# Side-chain changes in a minibinder against an SSI family inhibitor

A surface that mixes greasy, polar and charged groups poses a chemical problem: a binder must cover the nonpolar parts without stranding the polar ones away from water. The site studied here, on an SSI family serine proteinase inhibitor from Allokutzneria, offered such a mixture across its strands and loops. The binder was a helical miniprotein of 76 residues.

Target sequence: MLRNRLPGLVLTVGAVVFSLTPTPAVAETATGAPSVLALSVADEREGTPARRVTLTCDPTGGNHPFAGPACLQLAKVEGNFTRLNVGLDPHCTKEYAPRTVTAHGFWRGTRITHRATYANGCLAEARTDAVFRF

Starting binder sequence: SDFLDKLSDEEKERLKKAFLKQLAEYARQNPGMNYFELSDEEFKEIVQDHFDDVIKEFRIHSPSDIEELIDLVYNQ

Predicted complex (target, then binder):
Amino acid sequence: MLRNRLPGLVLTVGAVVFSLTPTPAVAETATGAPSVLALSVADEREGTPARRVTLTCDPTGGNHPFAGPACLQLAKVEGNFTRLNVGLDPHCTKEYAPRTVTAHGFWRGTRITHRATYANGCLAEARTDAVFRF
Amino acid sequence: SDFLDKLSDEEKERLKKAFLKQLAEYARQNPGMNYFELSDEEFKEIVQDHFDDVIKEFRIHSPSDIEELIDLVYNQ
């Protein structure tokens, strides 16, 4: 009396169908080294302390107020800070109130050391987009 | 004593990526710290105390191994 066999073909182990791993190959989290950057902005003639933030990318994080946009903008220039908004023609005053920006750390495994001084804050913000807007 | 000399080029790249992953994680949890201006000893302590994943995966056993690791990452 082997009547208990009818569910024996319940090989409907539907889980088997989906456990065959076509999905995991899409997770490419190891494609590159993460980025970690210490950024600073100083208004040179105001006597105020430099402002500093930490920015991480891949994944995005740190205390940068615009971390997402900053990571995207740096990715567009492959972490080359000197290429940020190079072709931009900003409508800024000619006031001389120099602002210096710095970046130290790693962009996708490559060591970064960067410093630039702009004639004023309008130029600094126009030339660096969100990266140094803090 | 020659921790890095025992690693292939592929293992060194994997080590560098693992280290930078933990550095980024630490930096997200400790924002506003200027870890690129820490003394060598302060930075070694952070690595020794908080970078458990890279220490365990690569069997880092001594402070001198940590010094070699930091030199590898910084001299790229």
């Amino acid at each position: 009396m082997l009547r208990n066999r009818l569910p024996g073909l319940v090989l409907t182990v539907g889980a088997v169908v989906f456990s065959l791993t076509p999905t995991p190959a899409v997770a490419e989290t190891a494609t590159g080294a993460p980025s970690v950057l210490a950024l600073s902005v100083a208004d040179e003639r105001e006597g105020t302390p430099a402002r500093r933030v930490t920015l991480t990318c891949d994944p995005t994080g740190g205390n940068h107020p615009f971390a997402g946009p900053a990571c995207l903008q740096l990715a567009k220039v492959e972490g080359n800070f000197t290429r940020l908004n190079v072709g931009l023609d900003p409508h800024c005053t000619k006031e001389y109130a120099p602002r210096t920006v710095t970046a130290h750390g790693f962009w996708r495994g490559t060591r970064i050391t960067h410093r630039a001084t702009y004639a004023n804050g309008c130029l600094a913000e126009a030339r660096t987009d969100a990266v140094f807007r803090f | 004593s020659d921790f890095l000399d025992k690693l292939s080029d592929e293992e060194k790249e994997r080590l560098k990526k693992a280290f930078l992953k933990q550095l980024a994680e630490y930096a997200r949890q400790n924002p506003g710290m200027n870890y690129f201006e820490l003394s060598d000893e302060e930075f070694k302590e952070i690595v020794q105390d908080h970078f458990d994943d890279v220490i365990k995966e690569f069997r880092i056993h001594s402070p001198s191994d940590i010094e070699e690791l930091i030199d590898l990452v910084y001299n790229q």

All structures and binding effects described here, however plausible, were computed rather than measured.

In the starting model, the binder's second helix lay against target Pro34, Val36, Thr56 and Phe106. The following loop reached target Ala38, Thr54 and His104, and the last helix met target Phe106 and Arg111. Each design was made from, and compared with, the best one so far, called the baseline.

## L23I

L23I was predicted to weaken binding to the target. Binder Leu23, in the second helix, rested on target Val36, and isoleucine did the same, so the contacts did not explain the loss. Isoleucine branches at its beta carbon, next to the backbone, and may have suited this helical position less well. Leu23 stayed.

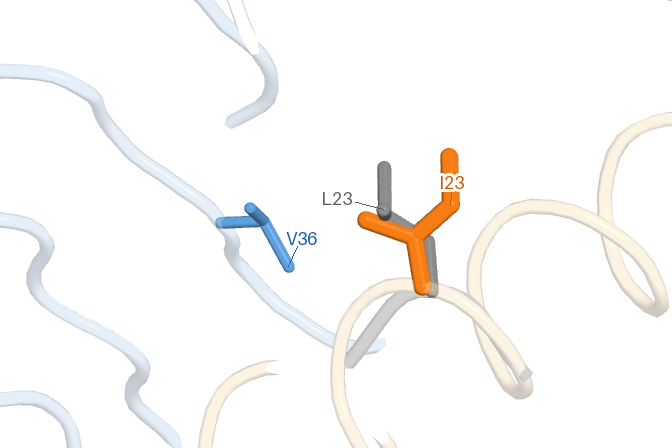
L23I beside target Val36, with the old binder laid onto the new pose; in the close-ups, the old side chain is gray, the new one orange and target residues blue. These views use one predicted model apiece and draw its polar contacts as dashes; the text goes by what most predictions agree on, which may be fewer bonds.

## R28L

R28L probably made a worse binder. Binder Arg28, in the second helix, had hydrogen-bonded to target Thr56 and lain against it, Pro59 and Gly61. Leucine still touched Thr56 and Gly61 but lost Pro59 and the hydrogen bond, while binder Phe36 left target Phe106. A long, flexible side chain with a polar tip apparently suited this spot better, and arginine was retained.

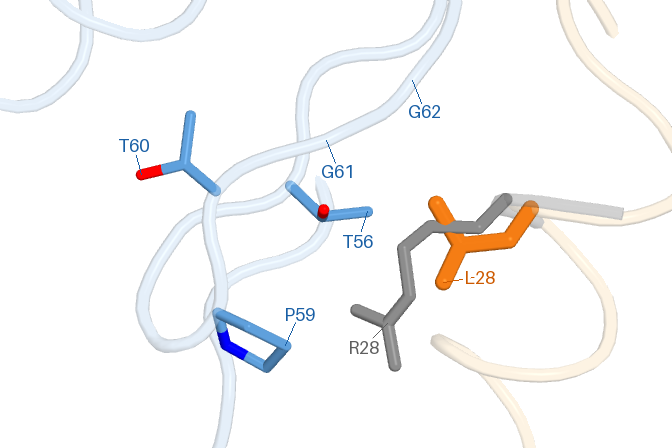
R28L with target Thr56, Pro59, Thr60, Gly61 and Gly62.

## N34Q

With N34Q, the binder was predicted to outperform the baseline. Binder Asn34, in the loop, had only grazed target Ala38 and Arg52. Glutamine carries the same neutral amide one carbon farther out, which plausibly let it settle against Arg52. Nearby, binder Gly32 gained a backbone hydrogen bond to target Thr54, although binder Arg28 lost touch with target Pro59 and Gly61. This design became the baseline.

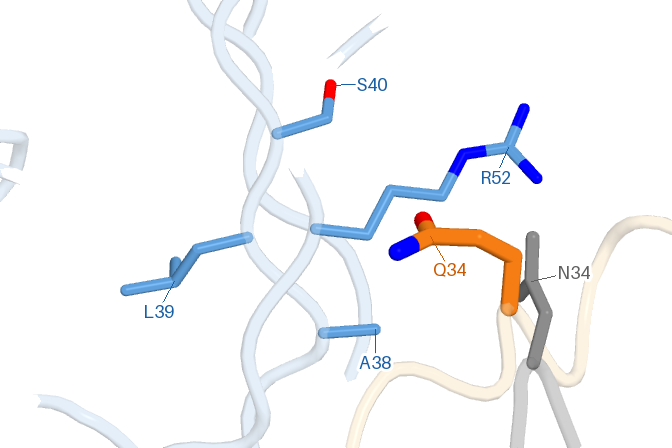
N34Q with target Ala38, Leu39, Ser40 and Arg52.

## Y74L

Y74L was expected to weaken the complex. Binder Tyr74, in the last helix, lay against target Phe106 and Arg111. Leucine preserved the Phe106 contact and a backbone hydrogen bond to Arg111, but no longer packed against that arginine. A flat aromatic ring can offer an arginine a broad face, which may be what leucine lacked. Tyrosine was kept.

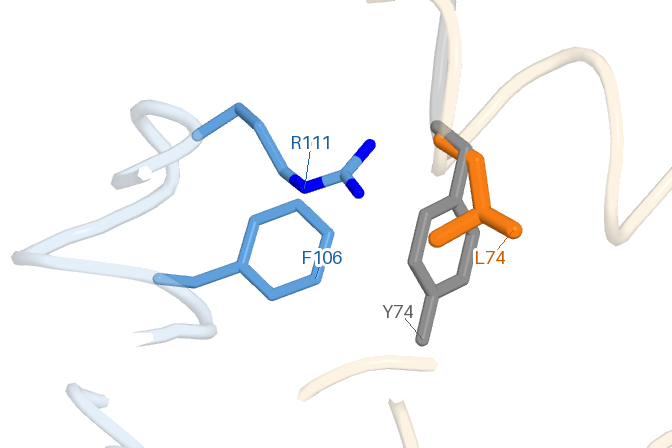
Y74L with target Phe106 and Arg111.

## A27V and I60V

The design carrying A27V and I60V seemed, in the prediction, to bind more strongly than the baseline. Binder Ala27, in the second helix, had scarcely reached target Val36 and Thr54, whereas valine nestled against both and against Thr56. Threonine has a methyl group, so it can partner a small nonpolar side chain. The pose shifted, and binder Pro31 replaced Gly32 in making a backbone hydrogen bond to target Thr54.

Binder position 60, in a loop, had no lasting target contact before or after. Better filling at position 27 was therefore a plausible explanation, but the changes were never separated. Both were carried forward.

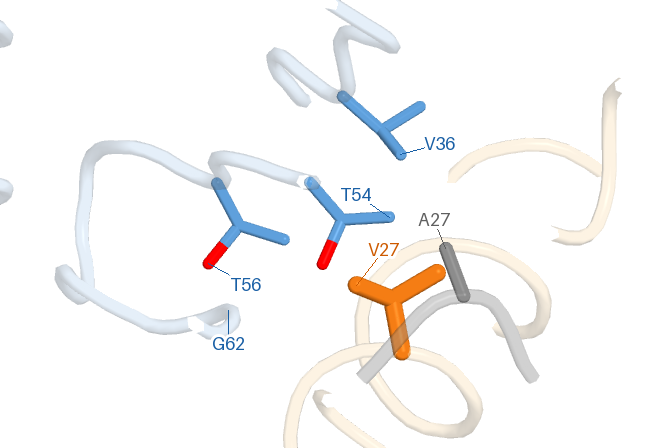
A27V with target Val36, Thr54, Thr56 and Gly62.

## L20I

L20I strengthened predicted binding. Binder Leu20, in the second helix, sat on target Pro34 and Phe106, and isoleucine held these while also reaching Gly109. Binder Ala24 gained contact with target Val36, and binder Tyr74 with target Leu2. The same substitution had fared worse at position 23, which suggested that local shape mattered more than greasiness alone. Ile20 joined the baseline.

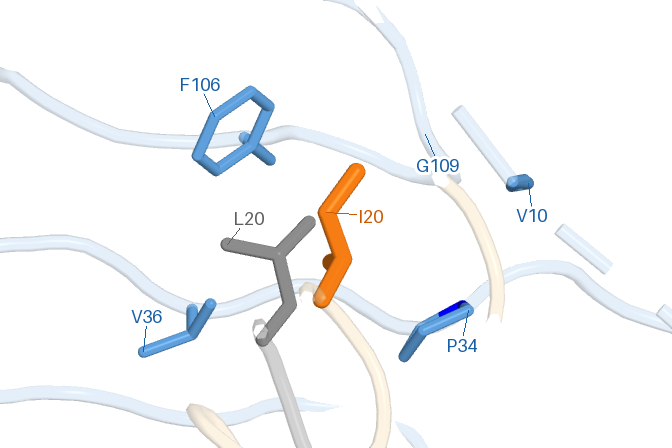
L20I with target Val10, Pro34, Val36, Phe106 and Gly109.

## P31N

P31N probably gave a much worse binder. Binder Pro31 had fitted against target Gly62 and Asn63 and made a backbone hydrogen bond to Thr54. Asparagine merely brushed the first two and lost the bond. The pose moved, separating binder Val27 from target Val36 and binder Phe36 from target Leu2 and Arg3. Proline restricts the backbone and may have held the loop in a useful shape. It remained.

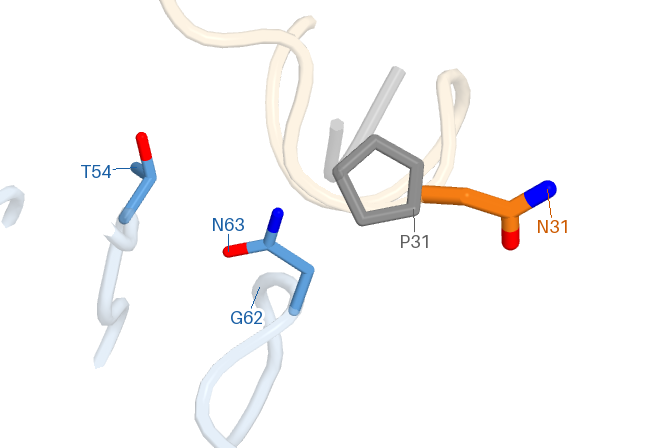
P31N with target Thr54, Gly62 and Asn63.

## F43L

With F43L, the binder was predicted to fall far short of the baseline. Binder Phe43, in the third helix, had touched target Leu2. The leucine design could not be placed reliably on the target, so its contacts could not be interpreted. The ring may have supported the binder's own structure, though this was conjecture. Phenylalanine stayed.

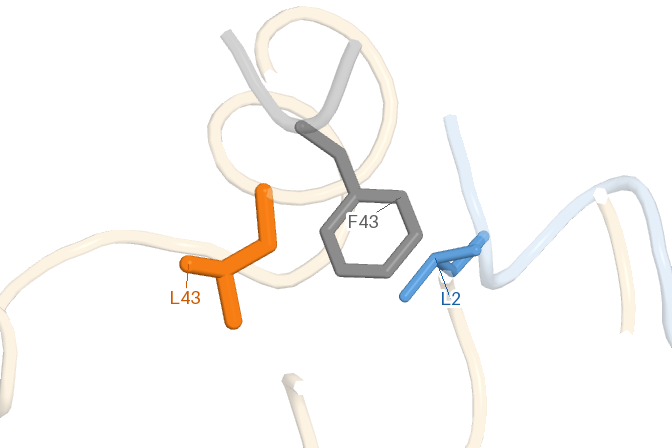
F43L near target Leu2, with the variant laid onto the earlier design's pose.

## N75E

N75E was expected to leave the complex about as stable as before. Binder Asn75, at the end of the last helix, only skimmed target Arg5, Leu6 and Arg111. Glutamate skimmed Arg111 without forming a salt bridge, and binder Asp40 lost its hydrogen bond to the backbone of target Leu2. Merely placing an acid near arginines apparently earned little. The change was not adopted.

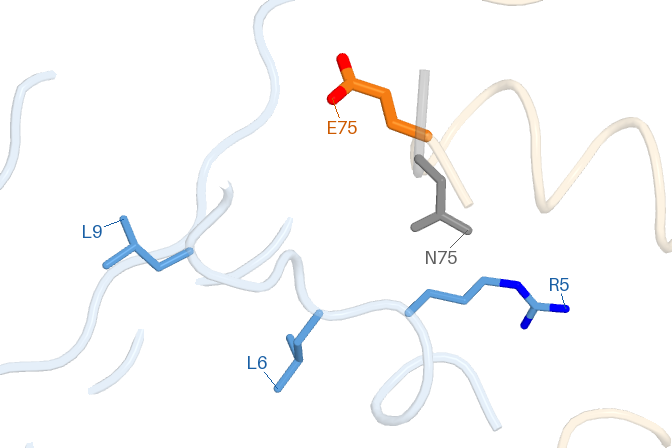
N75E with target Arg5, Leu6 and Leu9.

## I20F

The I20F design appeared to bind far less strongly than the baseline in the prediction. Phenylalanine kept the contacts of binder Ile20 with target Phe106 and Gly109 but gave up Pro34. The pose shifted, taking binder Ala24 and Tyr35 off target Val36 and binder Gln34 off target Arg52. The ring was probably too bulky for a space that accepted leucine and favored isoleucine. Ile20 was retained.

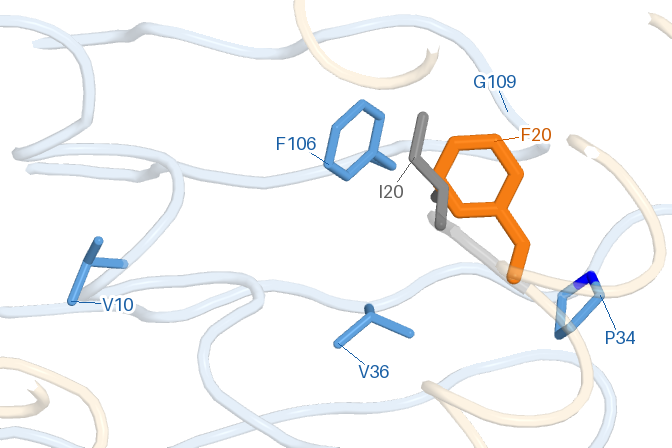
I20F with target Val10, Pro34, Val36, Phe106 and Gly109.

## E37T

E37T greatly weakened predicted binding. Binder Glu37, in the loop, had lain against target Arg3 and Arg52 and formed salt bridges with them. Threonine, shorter and uncharged, found no lasting partner. As the pose shifted, binder Phe36 and Phe43 left target Leu2, and binder Glu67 lost its salt bridge to target Arg5. Glu37 seemed to anchor this region through both reach and charge, and it was kept.

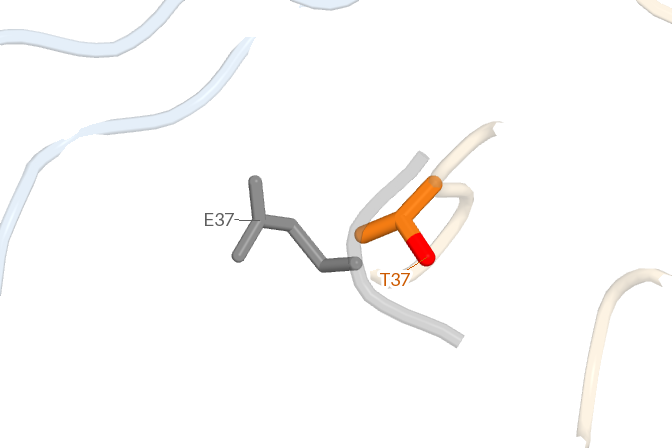
E37T, with the old binder laid onto the new pose and no target residue near enough to be drawn.

## V27I

V27I was probably a change much for the worse. Binder Val27 had fitted against target Val36, Thr54 and Thr56, but the larger isoleucine touched only Thr56. In the shifted pose, binder Pro31 lost its backbone hydrogen bond to target Thr54, and binder Ala24 left target Val36. One extra carbon apparently overfilled the space and displaced the helix. Valine stayed.

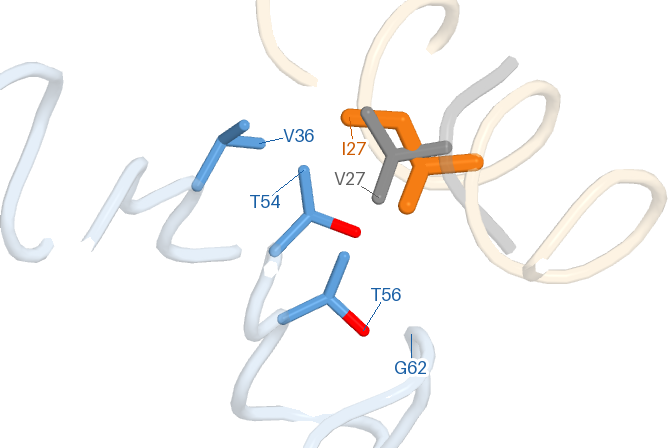
V27I with target Val36, Thr54, Thr56 and Gly62.

## F43Y

With F43Y, the binder was predicted to perform much like the baseline. Tyrosine did not maintain the contact of binder Phe43 with target Leu2. Binder Asp40 also lost its hydrogen bond to that residue's backbone, and binder Glu67 its salt bridge to target Arg5. Set beside F43L, this suggested that an aromatic ring mattered more here than touching Leu2. The baseline kept phenylalanine.

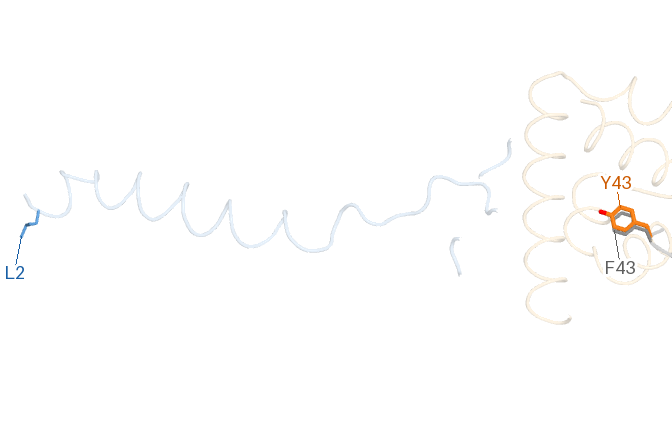
F43Y near target Leu2.

## R28Y

R28Y was expected to weaken the complex severely. In this baseline, binder Arg28 lay along target Thr56 and Pro59. Tyrosine left Thr56 and sat against Pro59, Thr60 and Gly61. The pose moved, and binder Phe36 lost target Leu2, Arg3 and His104 while gaining Arg52. A rigid ring may have found room only at the expense of packing elsewhere. Arg28 remained.

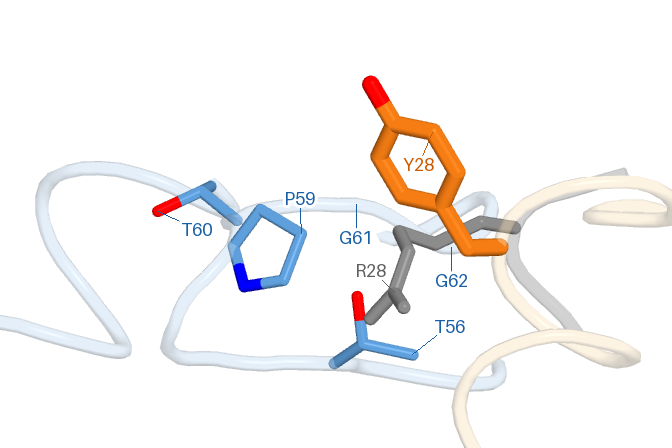
R28Y with target Thr56, Pro59, Thr60, Gly61 and Gly62.

## A18G and R28I

The design with A18G and R28I seemed to bind less strongly than the baseline, as modelled. Binder position 18 had no stable target contact with either residue. Isoleucine at position 28 touched target Thr56 and Pro59 as arginine had, yet binder Ala24 left target Val36 and binder Phe36 left target Leu2 and Arg3. Glycine tends to destabilize helices, and earlier replacements of Arg28 had fared poorly, so either change could have contributed. Neither was kept.

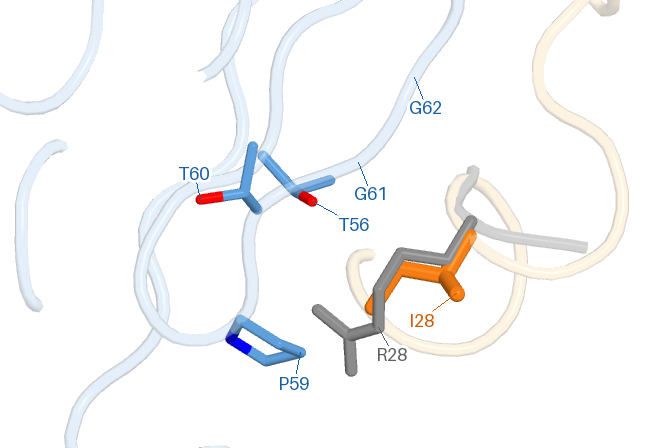
R28I with target Thr56, Pro59, Thr60, Gly61 and Gly62.

## Y35I and N75W

Together, Y35I and N75W weakened predicted binding. Binder Tyr35, in the loop, had spanned target Leu2, Val36, Ala38 and Thr54, whereas isoleucine held on to nothing. Neighboring binder Phe36 lost target Leu2, Arg3 and His104, though it gained Val36. Tryptophan at binder position 75 stayed peripheral, only brushing target Arg111. Losing the broad tyrosine ring was a plausible cause, but was not tested alone. Both changes were dropped.

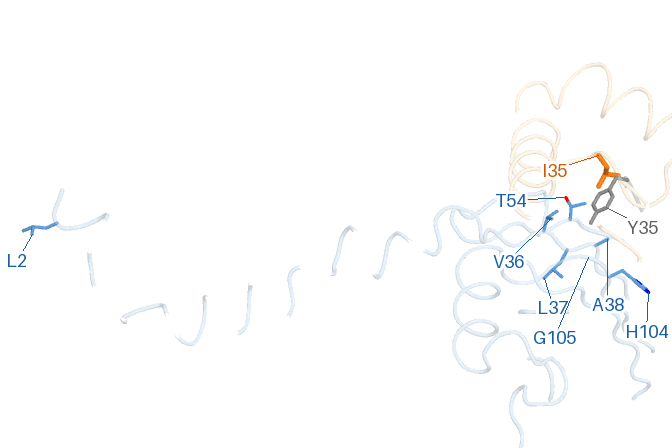
Y35I with target Leu2, Val36, Leu37, Ala38, Thr54, His104 and Gly105.

## Q34E

Q34E probably produced a worse binder. Binder Gln34 had rested on target Arg52 and Val53. Glutamate, despite its similar shape and a charge opposite to arginine's, made no lasting contact. The pose shifted, binder Phe36 left target Leu2 and Arg3, and binder Glu37 lost its salt bridge to Arg3. A carboxylate is costly to pull out of water, and this one may also have been repelled by Glu37. Glutamine stayed.

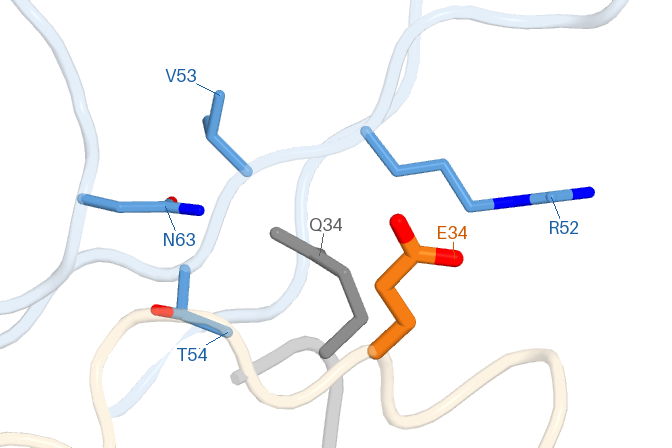
Q34E with target Arg52, Val53, Thr54 and Asn63.

## K16L

With K16L, the binder was predicted to perform far below the baseline. Binder Lys16, in the second helix, had no persistent target contact, and leucine only grazed target Phe106. Nevertheless, the pose moved, binder Phe36 lost target Leu2 and Arg3, and the salt bridge from binder Glu37 to Arg3 broke. The contacts at position 16 did not explain these distant effects. Lysine was retained.

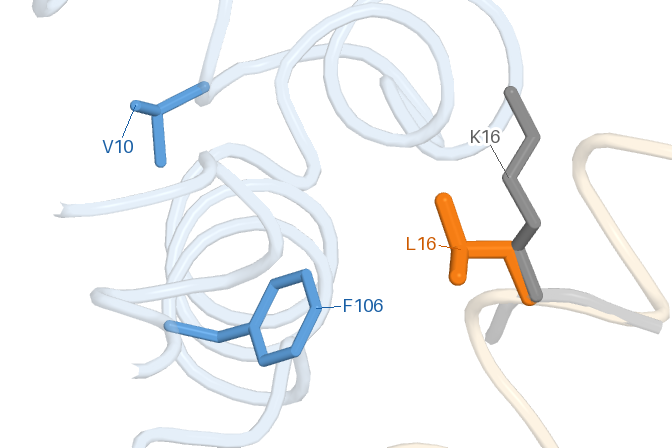
K16L with target Val10 and Phe106.

## Q34H and Y35E

Q34H with Y35E was expected to weaken the complex greatly. Binder Gln34 and Tyr35 had together covered target Leu2, Val36, Ala38, Arg52, Val53 and Thr54. Neither replacement made a stable contact, and the binder adopted a different pose. Glutamate would be a poor match for the largely nonpolar patch beneath Tyr35, but its effect could not be separated from that of histidine. The baseline stood.

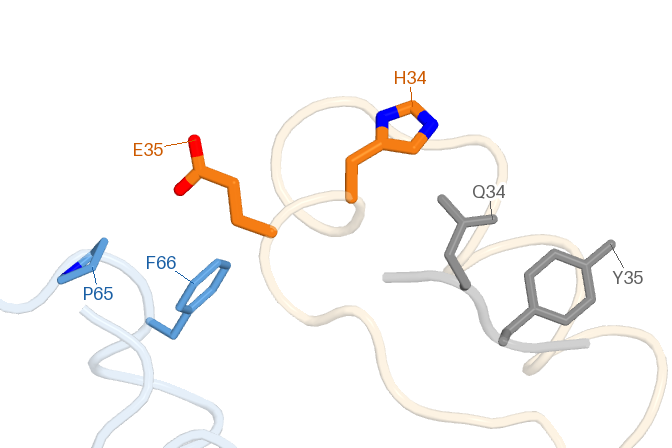
Q34H and Y35E with target Pro65 and Phe66, the old binder laid onto the new pose.

## The final design

The best design overall carried L20I, A27V, N34Q and I60V. It was predicted to bind far better than the starting sequence, and its interface was modelled with confidence.

Final binder sequence: SDFLDKLSDEEKERLKKAFIKQLAEYVRQNPGMQYFELSDEEFKEIVQDHFDDVIKEFRVHSPSDIEELIDLVYNQ

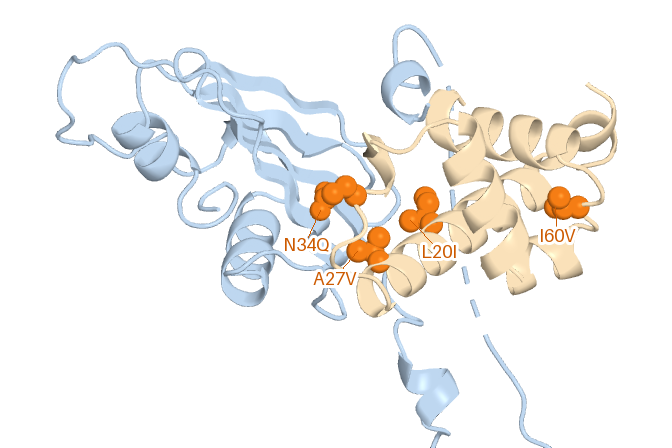
The whole final complex, with the target pale blue, the binder pale orange and the side chains that differ from the start shown as orange spheres.

## What this target wanted from a binder

Along the binder's second helix, the predictions favored closely sized aliphatic side chains: Ile20 against target Pro34 and Phe106, and Leu23 against target Val36. Val27, introduced alongside I60V, fitted against target Val36, Thr54 and Thr56. Long, flexible Arg28 was preferred over target Thr56 and Pro59.

In the binder's loop, they favored rigid Pro31, neutral Gln34 against target Arg52, and acidic Glu37 bridging target Arg3 and Arg52. The rings of Tyr35 and Phe36 covered the surface around target Leu2 and Ala38, although neither was changed alone. Farther along the binder, position 43 preferred an aromatic ring, and Tyr74 suited target Phe106 and Arg111. Binder Glu67 and Asp71 paired with target Arg5 but went untested.

The predictions argued against overfilling binder positions 20 and 27, putting isoleucine at 23 or leucine at 16, replacing Pro31 or Arg28, and trading the rings at 43 and 74 for leucine. They also discouraged adding acids simply because target arginines were near: glutamate was favored at 37, where it formed salt bridges, but brought no gain at 75 and a loss at 34.